The binder covers a patch of loops and short helical stretches on MJ0448, an uncharacterized protein from Methanocaldococcus jannaschii. Acidic and basic side chains lie across this surface among tyrosines and isoleucines.

Target sequence: MIKILVDNTAYKKFFAQHGFSALIEINNKRILFDAGQNSITLRENLRLFNEKEGFDYIVLSHGHYDHCDGLKYVIENDLINGKVIAHKDAFLDKYAGNRYIGIDEEIKEYLLKKADLEIIEEPYKIDKDIIVSGYVPREYEYEMEEFQCIKDGKRVKDEVNDDMFLIAKGILITGCSHSGIINVVEYGKKLSEIKGVLGGFHLVGVSDNYLNRIVDYFKSQDFWIMPMHCTGFKALTKLSQLNNFVYGHVGKIIGI

Starting binder, a nanobody: QVQLVESGGGMVQPGGSLRLSCAASGFYFDEHRMSWVRRAPGKGPEWVSIINISGGSFSYADSVEGRFTISRDNAKNTLYLQMNSLKPEDTALYYCARDETWHESGKDYWGQGTQVTVSS

In silico complex, binder last:
């Protein structure tokens, strides 16, 4: 079972906020994939789902505030029952232009010093049905927003090498797809059979030529898509015309 | 109801200093990133600075870096902007804003603003 906990769009009684989070419950494991950007939205949407238990795994799709800073709630309420899985670059100081967009300093400090942190770069199996991608190879051309980070005291281009996805029983879950959504899906196919793709496709602000290429790519696929969060309205208007499109929002439940 | 009340503006000479405050009420202040934004006469809004929920991570526009310091006191629900080495081009109406994005399309709530005038 997959529950959408945080997204820019919400159904009825749920709360919308810029960010992403999903709860995966499978094989007696509770996995939090991202946490949104603050405690109150994550807390209230969990309460509305009647979800009270802690998490056996937390997976960070990448080190941006709108995916991580809802961990304030999780940390303050002692809801981490097991491992936090991330790429090492998730913890870099990250910028969009001059604007800081990385993880909150106190949350980052807790994760690095107190959590049972599993740093990965290669695919990581939680069990036979659940795999975290690790680093996503950039084999296909893609458009990416210009990001920056601090490495060794220097401001450099951020390739967002920490961008990761999770597959649960053939459902691919992505935070923002900063590796390029085609790279995410094609690498996912090497790791598992794909039945559906959900999360942020990061198509806001892309060229029309690239957007048309993405639409054509998904038109030819045998799996459903549920683009959310950072996908963008223009991209959604085009992707929603595909036969395999599914409308996503906070409150959505996906059976697996 | 959400309220943001800026204060601490005024007239100063070039090279002077001011400290702006923003009193927040009606929401969980420590759950939100906070921004300073300014509007110069005849211009659109310009992002000045942003600070994360704990106050330990922050950033500035190039035009103010090294001169301005953003801070927050979550116990007092107050946001601050210390402005040093003020220049005539810093003359603007200064707003605090509640949200995680500073660009025009991302602001949820704004205060009334406090005027800063830098002139000889």
């Amino acid at each position: 079972m997959i529950k959408i906990l945080v997204d820019n769009t919400a159904y009825k009684k749920f709360f919308a906020q810029h960010g992403f989070s999903a709860l995966i419950e499978i094989n007696n494991k509770r996995i939090l994939f991202d946490a949104g950007q603050n405690s109150i939205t994550l807390r209230e949407n969990l309460r509305l789902f009647n979800e009270k238990e802690g998490f056996d795994y937390i997976v960070l799709s990448h080190g941006h505030y709108d995916h991580c800073d809802g961990l304030k709630y999780v940390i303050e309420n002692d809801l981490i029952n097991g491992k936090v899985i991330a790429h090492k670059d998730a913890f870099l100081d990250k910028y969009a232009g001059n604007r800081y967009i990385g993880i909150d300093e106190e949350i980052k400090e807790y994760l690095l010093k107190k959590a049972d942190l599993e740093i990965i770069e290669e695919p990581y199996k939680i069990d036979k049905d659940i795999i975290v991608s690790g680093y996503v190879p950039r084999e296909y051309e893609y458009e990416m927003e210009e990001f920056q980070c601090i490495k060794d005291g220097k401001r450099v281009k951020d390739e967002v090498n920490d961008d990761m996805f999770l597959i649960a029983k053939g459902i691919l879950i992505t935070g923002c797809s900063h590796s390029g959504i085609i790279n995410v899906v094609e690498y996912g196919k090497k790791l598992s059979e794909i039945k559906g793709v959900l999360g942020g496709f990061h198509l806001v602000g892309v060229s029309d030529n690239y957007l048309n290429r993405i639409v054509d790519y998904f038109k030819s696929q045998d799996f459903w898509i549920m683009p959310m969060h950072c996908t963008g309205f223009k991209a959604l208007t085009k992707l929603s015309q595909l036969n395999n499109f599914v409308y996503g929002h906070v409150g959505k439940i996906i059976g697996i | 109801q959400v309220q943001l009340v800026e204060s601490g503006g005024g007239m100063v000479q070039p090279g002077g200093s001011l400290r702006l405050s923003c009193a927040a009420s009606g929401f969980y202040f420590d759950e939100h990133r906070m921004s300073w934004v300014r509007r110069a006469p005849g211009k659109g809004p310009e992002w000045v600075s942003i600070i994360n929920i704990s106050g330990g991570s922050f950033s500035y526009a190039d035009s103010v870096e090294g001169r301005f310091t953003i801070s927050r006191d979550n116990a007092k629900n107050t946001l601050y902007l210390q402005m040093n080495s003020l220049k005539p081009e810093d003359t603007a109406l200064y707003y605090c804003a509640r949200d995680e994005t500073w660009h025009e399309s991302g602001k949820d709530y704004w205060g009334q603003g406090t005027q800063v005038t830098v002139s000889s």

Numbering runs sequentially along each chain, without an antibody scheme. The structures and outcomes that follow are all model predictions, untested by experiment. Each design is made from, and compared with, the working design, the best one so far.

## Positions 54 and 100

What happens when S54K in CDR2 is paired with E100L in CDR3? The calculation strongly disfavors the pair, and the starting binder remains the working design.

Binder Ser54 hydrogen-bonds to target Asp104 through both backbone and side chain and rests against target Glu106, while binder Glu100 only grazes the target. The variant cannot be placed reliably. Lysine might seem suited to acidic neighbors, but it may be too long to replace serine's close bond. This pair alone cannot assign the blame.

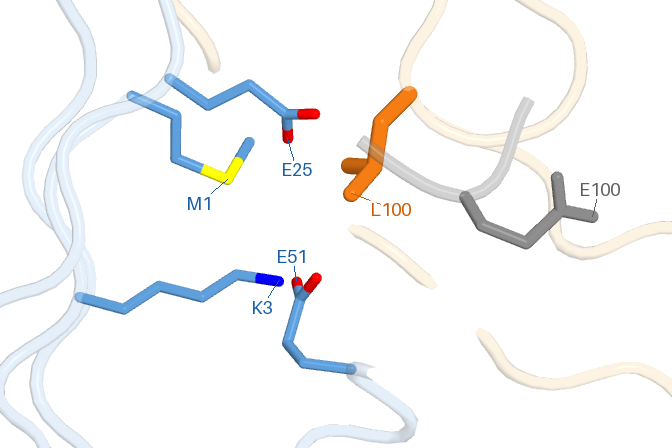
E100L near target Met1, Lys3, Glu25 and Glu51, with the old binder overlaid on the new pose, the old side chain gray, the new one orange and target residues blue. The close-ups each come from a single predicted structure, whose polar contacts are dashed; only those that persist from model to model count as bonds in the text.

## Positions 58 and 107

Can F58Y and K107W matter, when neither position has a steady contact with the target? The design comes out far ahead in the prediction, and both changes are carried forward.

Binder Tyr58 in CDR2 still lacks a steady partner, but Trp107 in CDR3 now lies against target Arg99. Binder Glu31 and Tyr60 also gain backbone hydrogen bonds, to target Asn38 and Asn98 respectively. An aromatic ring suits arginine's flat, charged end, a plausible source of the gain, although neither change is tested alone.

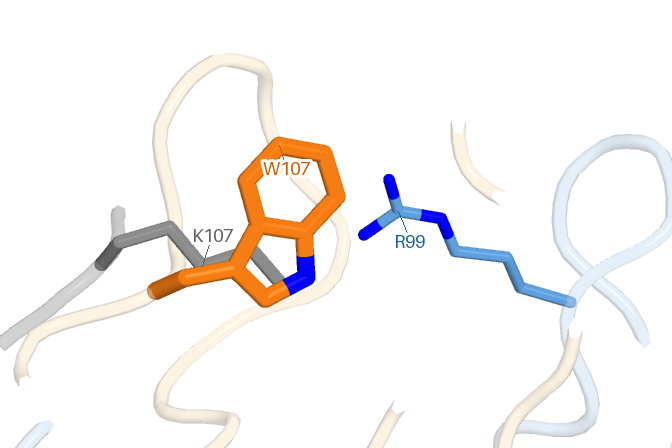
K107W beside target Arg99.

## Positions 53 and 58

How does CDR2 respond to I53D together with Y58F? By the model, this design is far less likely to bind, so it is set aside.

Binder Ile53 sits against target Lys72 and Asp104; after the changes, no dependable arrangement emerges. The starting binder forms a modelled interface with Phe58, so suspicion falls mainly on Asp53, which removes nonpolar surface and brings a negative charge toward target Asp104.

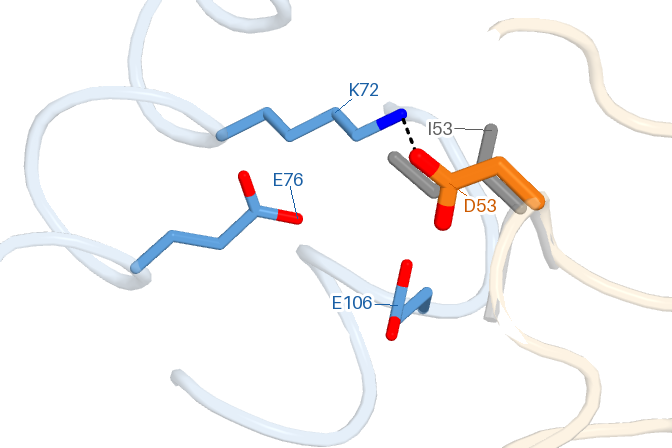
I53D with target Lys72, Glu76 and Glu106, the old binder overlaid on the new pose.

## Positions 50 and 101

What about I50T in CDR2 with T101F in CDR3? The prediction is about level, and the working design stays.

Binder position 50 only brushes the target with either residue. Binder Thr101 hydrogen-bonds to target His18, whereas Phe101 leans on target Ala96, Arg99 and Ile101. Binder Trp102 picks up a bond to His18, but the binder loses bonds to target Asn38 and Asn98. Gains and losses appear to cancel.

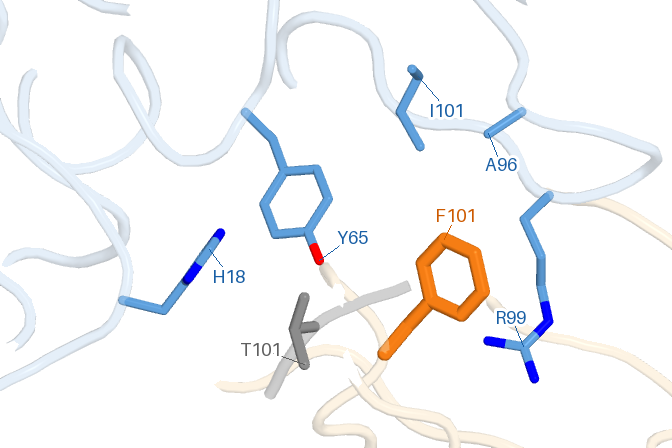
T101F among target His18, Tyr65, Ala96, Arg99 and Ile101.

## Alanine at 57

What does removing a hydroxyl from CDR2 do, as in S57A? It is predicted to destabilize the complex greatly, and serine is retained.

Binder Ser57 rests on target Tyr100, and the alanine variant has no trustworthy placement. The hydroxyl may support the loop or its polar surroundings, but that contact alone does not explain so large an effect.

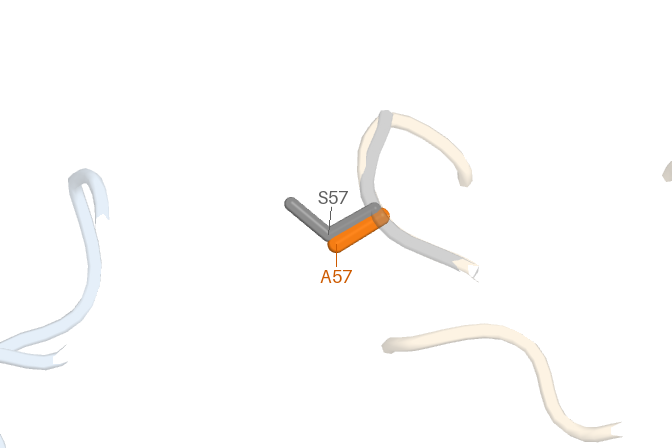
S57A, with the old binder overlaid on the new pose and no target residue near enough to draw.

## Tyrosine at 57

And what if that side chain grows instead, with S57Y? This design comes out behind in the prediction, so Ser57 stays.

Binder Tyr57 still touches target Tyr100, reaches Asp104 and Glu105, and hydrogen-bonds to target Asp93 and Lys108. Nearby, binder Ser59 loses its contact with target Tyr95. Perhaps accommodating the ring disturbs the loop's fit. More contacts need not mean a better design.

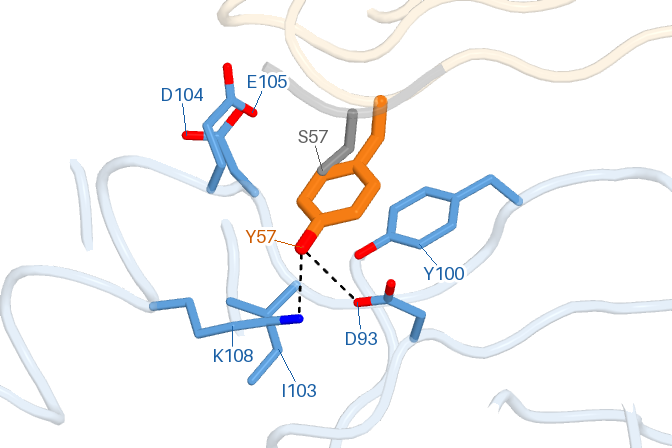
S57Y among target Asp93, Tyr100, Asp104, Glu105 and Lys108.

## Tyrosine at 32

Does exchanging one ring for another in CDR1, H32Y, make a difference? The calculation favors it, and Tyr32 joins the working design.

Binder His32 skims target Asn38 and Ile40. Tyrosine settles against Ile40, and neighboring binder Glu31 gains packing against Asn38. The larger ring probably covers the nonpolar isoleucine more effectively.

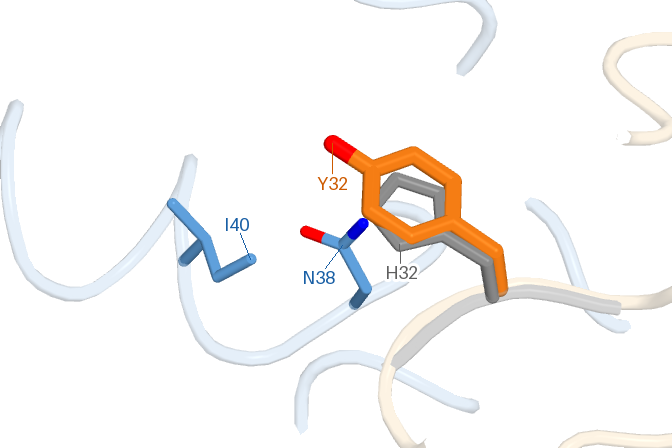
H32Y beside target Asn38 and Ile40.

## Isoleucine at 52

How does a nonpolar residue fare in CDR2 with N52I? The model makes this design less likely to bind, and the change is dropped.

Binder Asn52 is only just in contact with target Asp104, while Ile52 presses against both Asp104 and Tyr100. Covering a carboxylate without offering a hydrogen bond may cost more than the packing returns. Binder Arg33 also comes close to target Arg99, another positive charge.

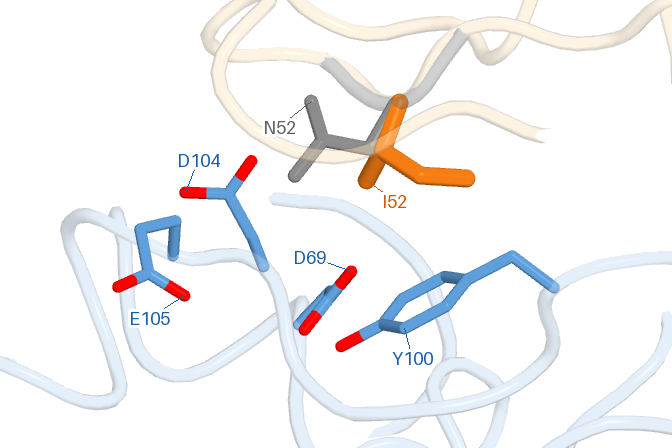
N52I with target Asp69, Tyr100, Asp104 and Glu105.

## Valine at 102

What follows from shrinking a large CDR3 side chain with W102V? The calculation finds little difference, and the working design keeps tryptophan.

Binder Trp102 touches target Tyr65, Asp66, Ala96, Ile101, Glu145 and Phe147, and hydrogen-bonds to Glu145. Valine gives these up, but keeps a backbone bond to target Arg99 and adds one to Tyr65. Elsewhere, binder Ser57 gains a bond to the backbone of target Glu105, while binder Glu100 loses its hold on target His18. The contacts do not fully explain this tolerance, but the ring seems to contribute less than its footprint suggests.

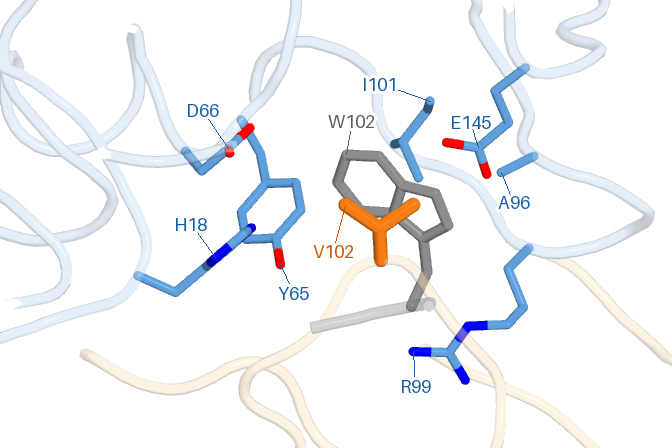
W102V among target Tyr65, Asp66, Ala96, Arg99, Ile101 and Glu145.

## Valine at 33

What does valine do in CDR1, with R33V? The design falls far behind in the prediction, and Arg33 remains.

Binder Arg33 lies against target Tyr65 and hydrogen-bonds to the backbone of target Tyr100. With valine, the model finds no convincing way to seat the binder. Arginine combines long reach with a hydrogen-bonding tip, and losing both is the likely problem.

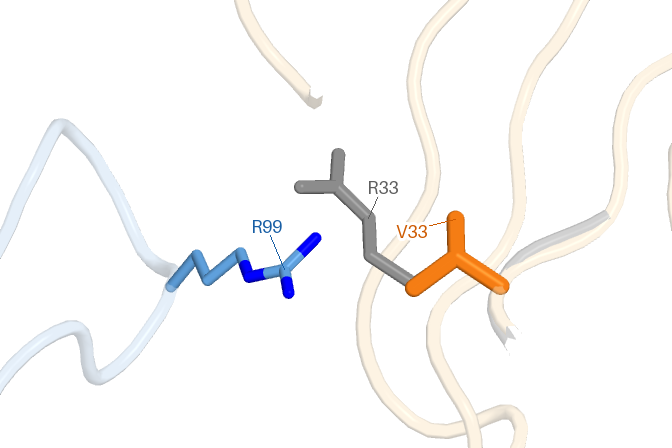
R33V near target Arg99, the old binder overlaid on the new pose.

## Serine at 52

Back in CDR2, where does N52S land? It is slightly favored by the calculation and becomes part of the working design.

Where asparagine only grazes target Asp104, binder Ser52 fits against it and forms a hydrogen bond. Binder Ile53 gains contact with target Lys72, and binder Ser57 bonds to the backbone of target Glu105. Read alongside N52I, this suggests that the aspartate prefers a small hydrogen-bond donor to a nonpolar cover.

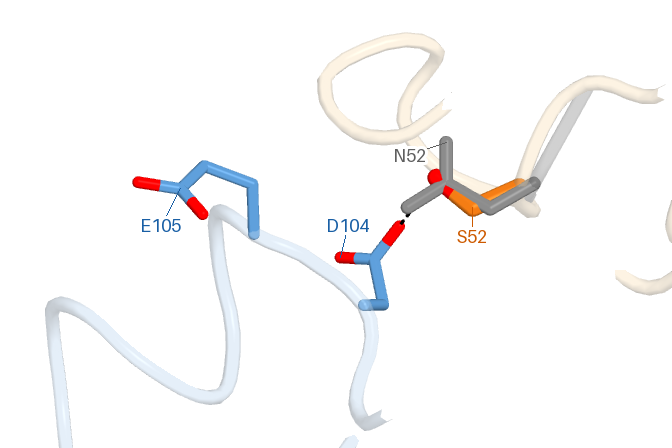
N52S beside target Asp104 and Glu105.

## Positions 57 and 99

Suppose CDR2 gains an acid and CDR3 loses one: how do S57E and D99I fare? Together they are predicted to destabilize the complex severely, and neither is kept.

Binder Ser57 touches target Tyr100 and bonds to the Glu105 backbone, while binder Asp99 scarcely reaches target Gln37. The variant's placement is too uncertain to read. Glutamate may be repelled by target Asp104 and Glu105, and the other replacements of Ser57 also fare poorly, but D99I could share the responsibility.

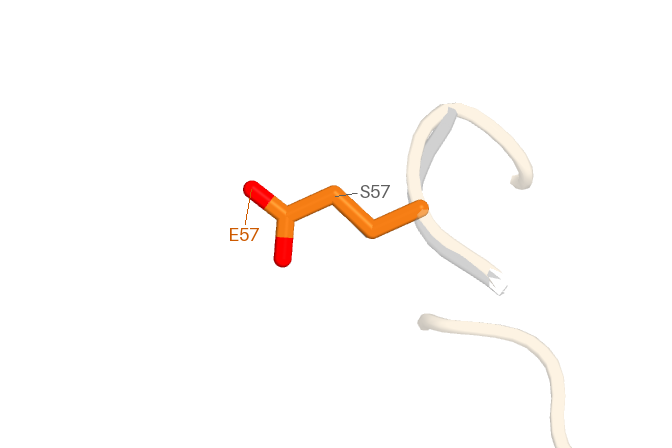
S57E, with the old binder overlaid on the new pose and no target residue within drawing range.

## Leucine at 100

What does E100L do in CDR3 on its own? It comes out roughly even in the prediction, so Glu100 stays.

In the working design, binder Glu100 hydrogen-bonds to target Gln37 and the backbone of His18. Leucine loses these side-chain bonds but preserves backbone bonds to target Gln37 and Tyr65, which may be what matters here. This points toward S54K as the trouble in the earlier pair, though the surrounding binder has since changed.

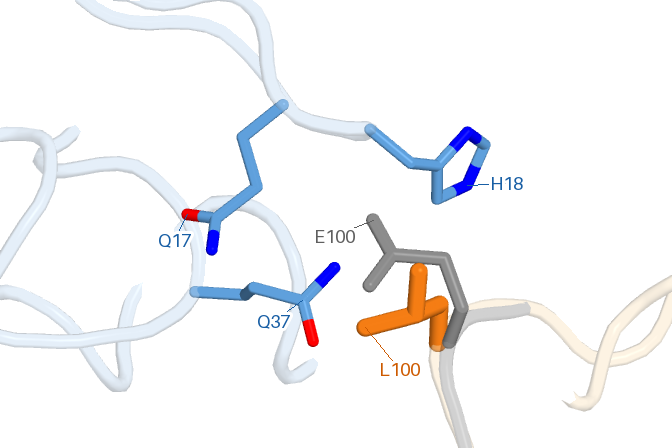
E100L with target Gln17, His18 and Gln37.

## Positions 30 and 50

What comes of placing tryptophans in CDR1 and CDR2, with D30W and I50W? The model judges this design much less likely to bind, and the working design stands.

Binder Asp30 forms a salt bridge and a backbone hydrogen bond with target Lys72, and binder Ile50 rests against target Arg99. The variant yields no reliable complex. Losing the charge pair, crowding the arginine, or both could account for this.

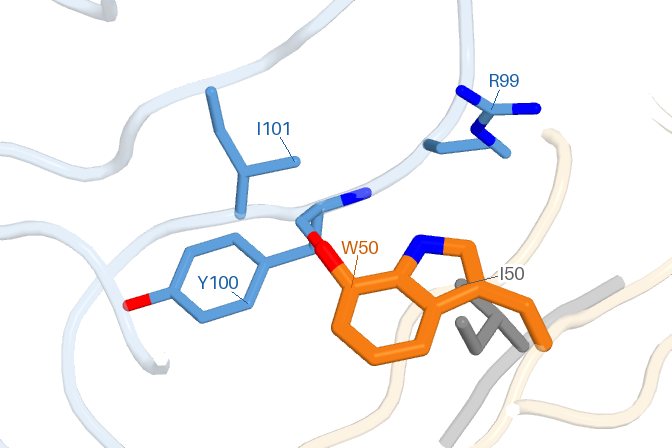
I50W near target Arg99, Tyr100 and Ile101, the old binder overlaid on the new pose.

## What this surface asks of a binder

The best design overall carries H32Y, N52S, F58Y and K107W, and comes out far ahead of the start in the prediction.

Final sequence: QVQLVESGGGMVQPGGSLRLSCAASGFYFDEYRMSWVRRAPGKGPEWVSIISISGGSYSYADSVEGRFTISRDNAKNTLYLQMNSLKPEDTALYYCARDETWHESGWDYWGQGTQVTVSS

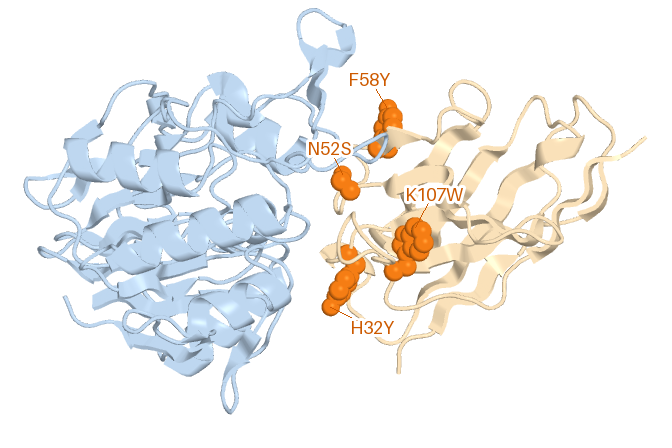
The whole final complex, with the target pale blue, the binder pale orange and side chains that differ from the start as orange spheres.

In CDR1, the predictions favor designs that keep acidic Asp30 and Glu31 facing target Lys72, place aromatic Tyr32 alongside Tyr28 on target Ile40, and retain Arg33 to reach target Tyr65 and Tyr100.

In CDR2, they favor small hydroxyl side chains at 52, 54 and 57, with nonpolar Ile53, along the target stretch from Tyr100 to Glu106. Binder Trp47, Ile50 and Trp107 surround target Arg99, although the support for Trp107 comes jointly with Tyr58. CDR3 positions 100 to 102 are more permissive, accepting the nonpolar replacements tried with little predicted effect.

The calculations argue against shortening Arg33 to valine, replacing Ser57 or making position 52 nonpolar. Less directly, through paired changes, they warn against charges at 53 and 54 and bulky rings at 30 and 50. Around target Asp104 especially, they favor a compact, chemically matched fit over added contact.